# A nanobody against a DUF1902 protein from Rhodoferax

The target was a DUF1902 domain-containing protein from Rhodoferax sp.: MYRVGFPGWKIAARAGFPLHLRVAVHHDPEVDVYWATSTDLRGLVVEAKTMDALVNEVQCGIDTLLEDMFPSSAPIQPVTDLRIDRSVCAA

The starting binder was a nanobody of 117 residues: QVQLVESGGGLVQAGGSLRLSCAASGIDYILGLMAWYRQDPGKQRALVARINDRGRTKYDDSVKGRFTISRDNAKNTVHLQMNSLKPEDTAVYYCNAIDSEEDAGYWGQGTQVTVSS

Here is the predicted structure of the unmutated complex.
């Protein structure tokens, strides 16, 4: 798969090559808020109160950004790789 | 060291207006997301409004039509214009920013807004 954000990725996307992108996920336990960013897809910044809501915000954010970049094409749906911050299992 | 400083809070009568401001210092590039949260005593912080670096906004339903979020990207400053204030808007308001370059989140210390009936 071609990585979103690599040089030429928009050409690969228009040619129909399979794409992937990485999304970093964070949780602030003090205020119980999740947020996500992507260095692969610049401009993707979302937040939510739950992990379920965050996944929805990530998908909607990706769709919105890609529709802005490729307004005349069929929806581009890259494989999204969610990277969660390292944590120590407390159990 | 990125710091967020809120200002503009205070006491106002119901139906009145306030404008909150939050300025980010210690950074020379545009923050990817800036937001206002508010916290009632004994509750968790709740999103009031957010704005990304492209100007796309989201509001909590309880404030739509009354509050307007805006930002000045050159100064990394976010504003919350609060009109038609109600006693239920009384809360501590917190500025939040997400730095997509450093993958970090920042919070201000909060500013009190009190709306008297």

The site centred on target strands carrying H26, D28, W35, T37, V45 and E47. Loops bearing E30, V31 and R42 bordered it, as did helical residues such as E57. Numbering runs sequentially along each chain, without an antibody scheme.

Every structure here was a prediction, and every effect on binding was computed from those models, not measured. Each design was made from the best one so far, the baseline, and compared with it.

## The face against the target's strands

We began with I98V in the nanobody's CDR3, where the isoleucine rested against target W35 and V45. Predicted affinity fell. The complex could not be modelled with confidence, so the new contacts were unknown. Valine is only one carbon shorter, which suggested that this hydrophobic patch needed the full reach of isoleucine.

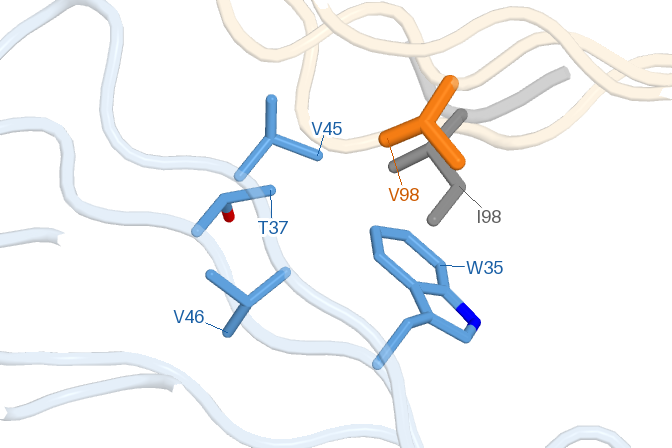
I98V near target W35, T37, V45 and V46, with the old side chain in gray, the new one in orange and the target's residues in blue. In every panel, a dashed line is a polar contact in that particular model; the description keeps to bonds found in a majority of the models.

Next came N52Y in CDR2, replacing an asparagine that had no consistent contact with the target. This design was a better predicted binder and became the baseline. The tyrosine lay against target V45 and V46, probably covering nonpolar surface that asparagine had left open. Binder R56 took over from R50 and K58 in pairing with target E57, and binder R45 lost a backbone hydrogen bond to target K49.

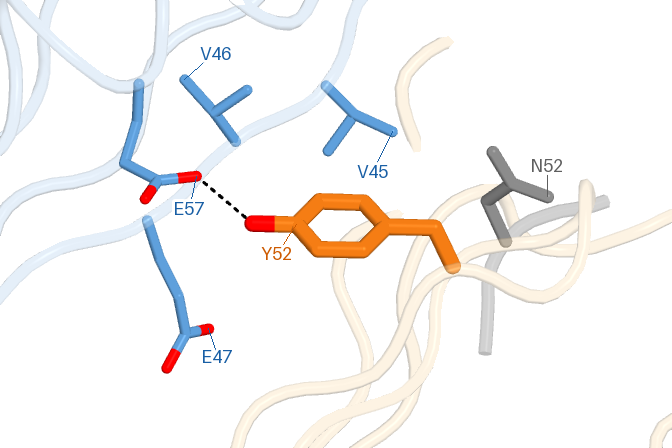
N52Y beside target V45, V46, E47 and E57.

N96G removed a side chain at the base of CDR3 that only grazed target E47. The mutation was predicted to diminish binding, and no reliable docked arrangement emerged. So faint a contact hardly explained the loss; the asparagine may have supported the loop, or glycine may have loosened it.

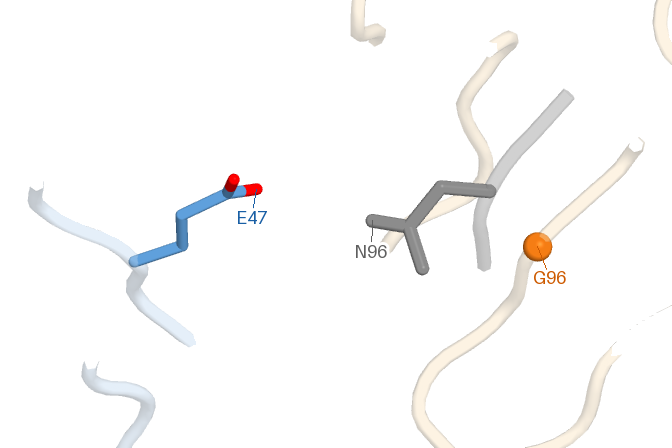
N96G near target E47.

I98A returned to the isoleucine lying against target W35 and V45. Predicted affinity fell sharply, again without a trustworthy model of the complex. Valine had been costly and alanine much more so, as expected if the harm grew with the gap left over those residues.

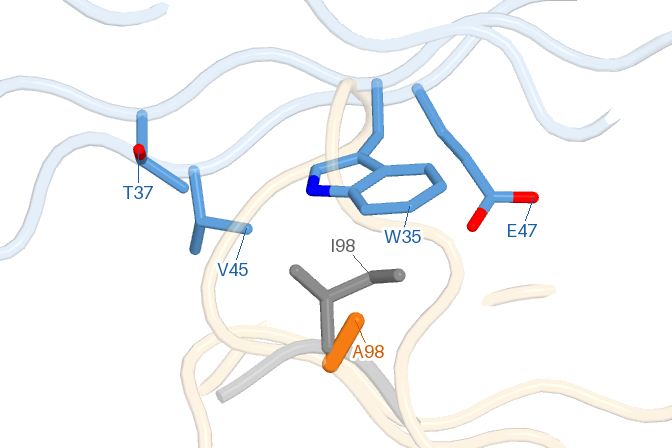
I98A laid onto the earlier design's pose, with target W35, T37, V45 and E47.

## CDR3 and its surroundings

In CDR3, E101 formed a salt bridge with target R42, and we tried E101Y. Predicted affinity was essentially unchanged, so the baseline stayed. The tyrosine leaned against R42 instead, and a ring lying along an arginine may have been a fair exchange for the charge pair.

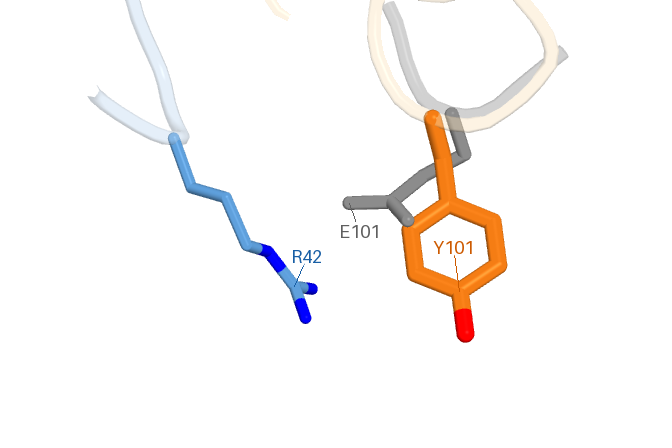
E101Y beside target R42.

The following design combined G32Y and L33Y in CDR1 with I98W. The glycine had brushed target V45, the leucine had covered target V45, V46 and E47, and the isoleucine had met target W35 and V45. The result was a far poorer predicted binder whose placement was uncertain. Three large rings probably crowded a closely fitted surface, though none could be blamed individually.

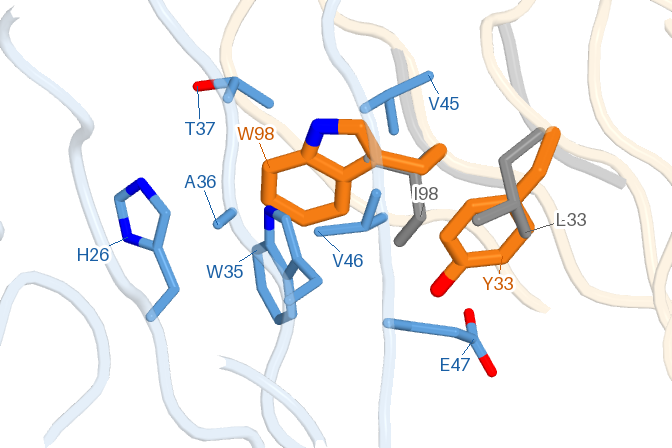
I98W and L33Y laid onto the earlier design's pose, with target residues including W35, V45, V46 and E47.

K58L changed a CDR2 lysine that, in this baseline, no longer held on to any target residue. It was predicted to leave binding much as it was. Leucine found no partner either, so the added hydrophobicity apparently had nothing to cover.

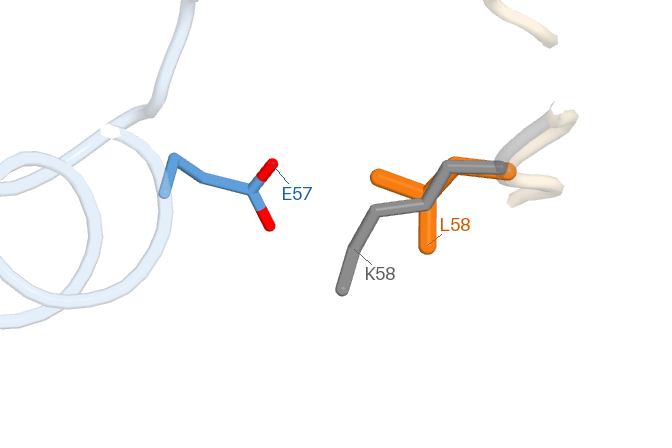
K58L with target E57.

G105R put a long, positive side chain into CDR3, where glycine had made only glancing contact with target W35. Predicted affinity rose, and this became the baseline. The arginine lay against target W35 and D28 and formed salt bridges with D28 and E47, while framework Q44 came up against target E30. An aromatic ring flanked by acids suits arginine, which likely supplied both surface contact and complementary charge.

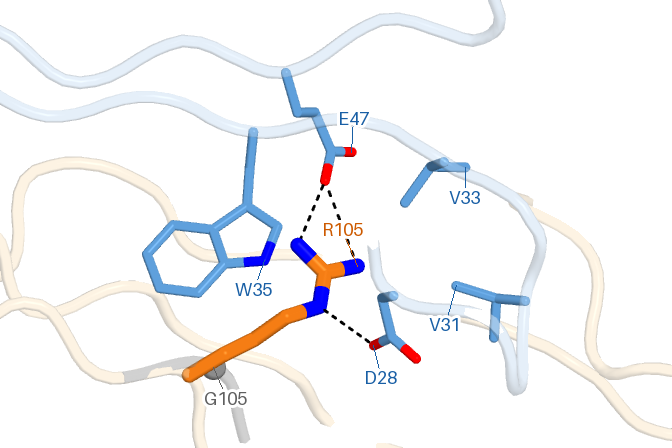
G105R among target D28, V31, V33, W35 and E47.

E101D shortened the acid that paired with target R42. The design was neither a better nor a poorer predicted binder, and we did not keep it. Aspartate preserved the salt bridge, perhaps because the flexible arginine could accommodate either length.

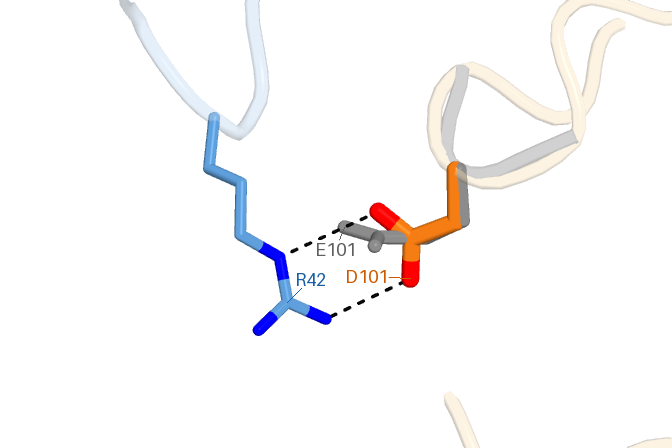
E101D beside target R42.

We then made I30V, L33M and R105K together. In CDR1, I30 had no regular partner, while L33 covered target V45, V46 and E47; R105 touched target W35 and bridged D28 and E47. Predicted affinity held level, and the baseline stood. V30 stayed clear of the target, methionine only skimmed V45 and E47, and binder Y52 picked up contact with V45. Lysine reproduced the arginine's contacts, suggesting that either long cation could serve, although the combination might have hidden offsetting effects.

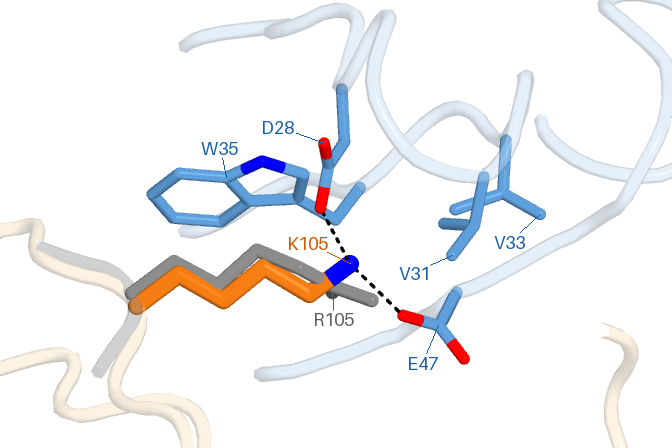
R105K among target D28, V31, V33, W35 and E47.

D103G removed a CDR3 aspartate that sat against target H26 and hydrogen-bonded to H26 and T37. Binding was predicted to stay about the same, and the mutation was set aside. Glycine merely brushed target W35. Binder S100 shifted from target T37 to V45, and binder R50 regained its salt bridge to target E57. Either these adjustments compensated, or the hydrogen bonds had been worth little more than bonds to water.

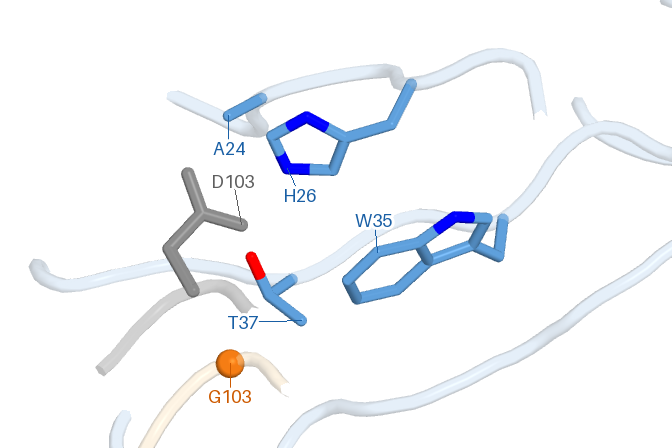
D103G near target A24, H26, W35 and T37.

## Around target V45 and V46

Y52I replaced the CDR2 ring, now resting on target V46, with a branched aliphatic group. This was predicted to diminish binding. Isoleucine scarcely reached target V45, binder R50 lost its contact and salt bridge with target E47, and binder Q44 parted from target E30. Since both asparagine and isoleucine fared worse than tyrosine, the ring's size or shape probably mattered more than hydrophobicity alone.

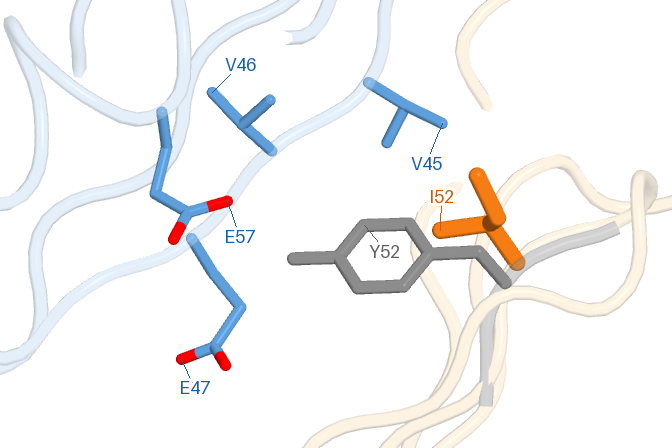
Y52I beside target V45, V46, E47 and E57.

L33P altered the CDR1 leucine spanning target V45, V46 and E47. It gave a much poorer predicted binder. Proline retained only V45. Binder Q44 lost its hold on target E30, including a backbone hydrogen bond, and binder S100 left target T37, although framework W107 gained a hydrogen bond to target D28. Proline has little reach and restricts the backbone, so it may have disturbed the seating of the whole face.

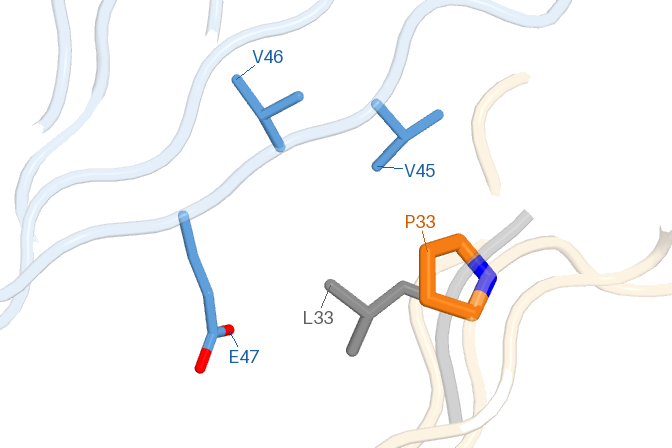
L33P near target V45, V46 and E47.

With S100R, a small CDR3 residue resting on target T37 became a large, charged one. Predicted affinity dropped. The arginine lay along target G43 and V45 and hydrogen-bonded to the backbone of R42, while binder Y52 also met V45. These new contacts did not explain the loss, but extra bulk, or positive charge close to target R42, may have outweighed them.

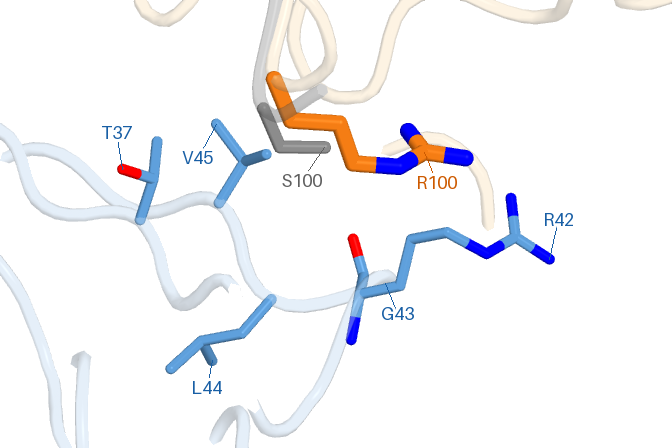
S100R near target T37, R42, G43, L44 and V45.

G32M added a side chain where the CDR1 glycine had just grazed target V45. The design was a poorer predicted binder, even though methionine reached target G43 and V45. Glycine may have allowed a close approach or a backbone shape that larger residues could not, which would also fit the earlier design containing G32Y.

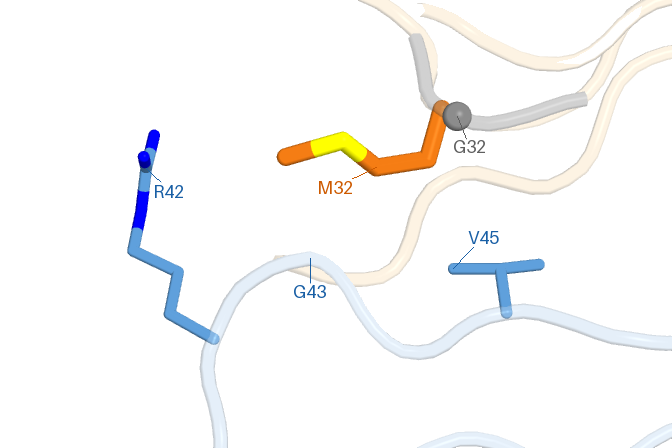
G32M near target R42, G43 and V45.

## CDR2 and the neighbouring loops

R56Y replaced the CDR2 arginine that paired with target E57. Predicted affinity barely moved, and the baseline was retained. Tyrosine gave up the salt bridge and made only faint contact with target T64, so this charge pair seemed dispensable.

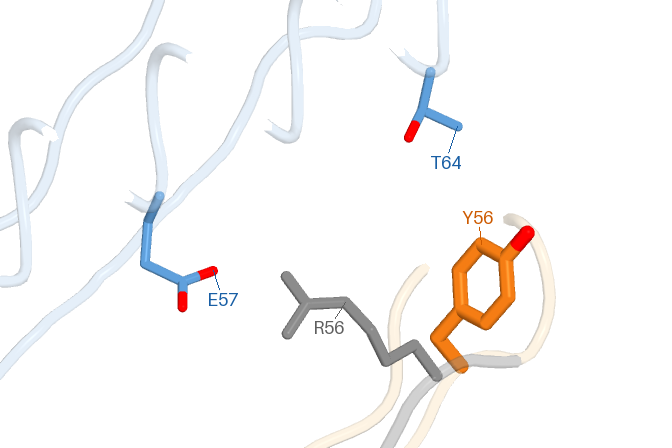
R56Y near target E57 and T64.

Another design joined L33V, R56K and S100N. The leucine had spanned target V45, V46 and E47, the arginine had bridged to target E57, and the serine had touched target T37. Together they were predicted to diminish binding. Valine kept only V45, lysine had no lasting partner, and the asparagine and binder Y52 both met V45. Binder Q44 lost its contacts with target E30 and V31. Shortening position 33 and enlarging position 100 were plausible causes, but neither was isolated here.

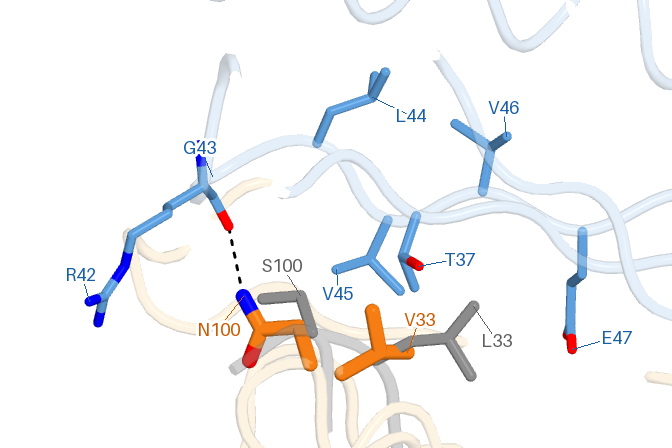
S100N and L33V near target T37, R42, V45, V46 and E47.

I30V, K58D and E102R changed one residue in each CDR, none of which had been in regular contact with the target. The combination was predicted to boost binding and became the baseline. The new side chains made no consistent contacts either, so direct interactions did not account for the gain. Altered loop preferences or charge distribution were possible, and no single mutation could take the credit.

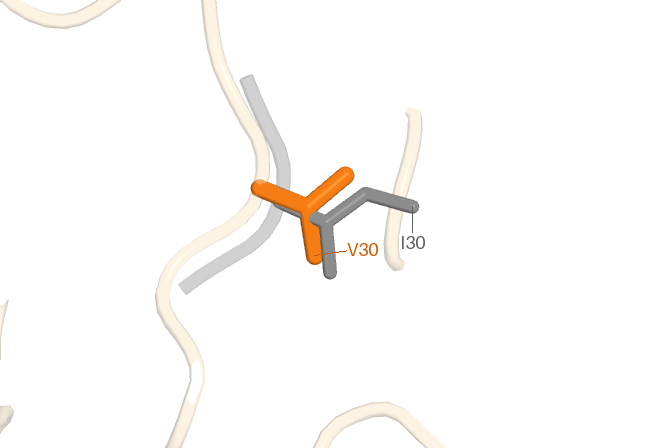
I30V, with no target residue close enough to be drawn.

## The whole interface

That design was the best overall, carrying I30V, N52Y, K58D, E102R and G105R: QVQLVESGGGLVQAGGSLRLSCAASGIDYVLGLMAWYRQDPGKQRALVARIYDRGRTDYDDSVKGRFTISRDNAKNTVHLQMNSLKPEDTAVYYCNAIDSERDARYWGQGTQVTVSS

It was a far better predicted binder than the start, with an interface modelled at moderate confidence. Its model included salt bridges from binder R45 to target E30 and from binder R54 to target D68. Y52 was no longer among the consistent contacts, leaving its exact role uncertain.

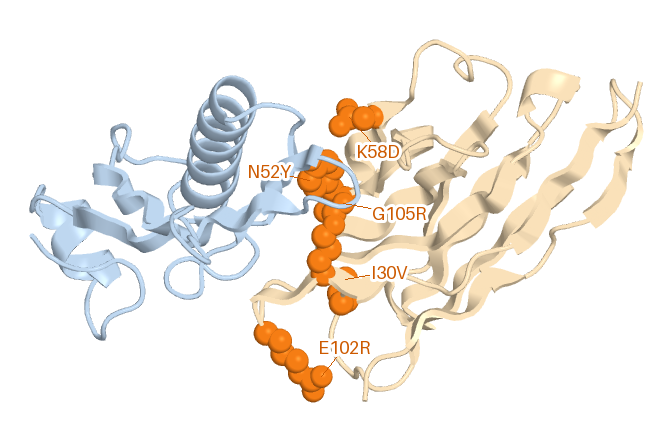
The final complex, with the target in pale blue, the binder in pale orange and the side chains that differ from the start as orange spheres.

For this target, the predictions favored a closely fitted hydrophobic centre: isoleucine at binder position 98 against target W35 and V45, leucine or possibly methionine at 33, and tyrosine at 52 near target V45 and V46. They favored a long positive side chain at 105, lying on target W35 between D28 and E47. Glycine at 32, asparagine at 96 and serine at 100 were best left alone, whereas binder positions 56, 58, 101 and 103 tolerated the substitutions tried singly. The changes to avoid, by these predictions, were shrinking position 98, placing proline at 33, and adding bulk at 32 or 100, even when it made new contacts.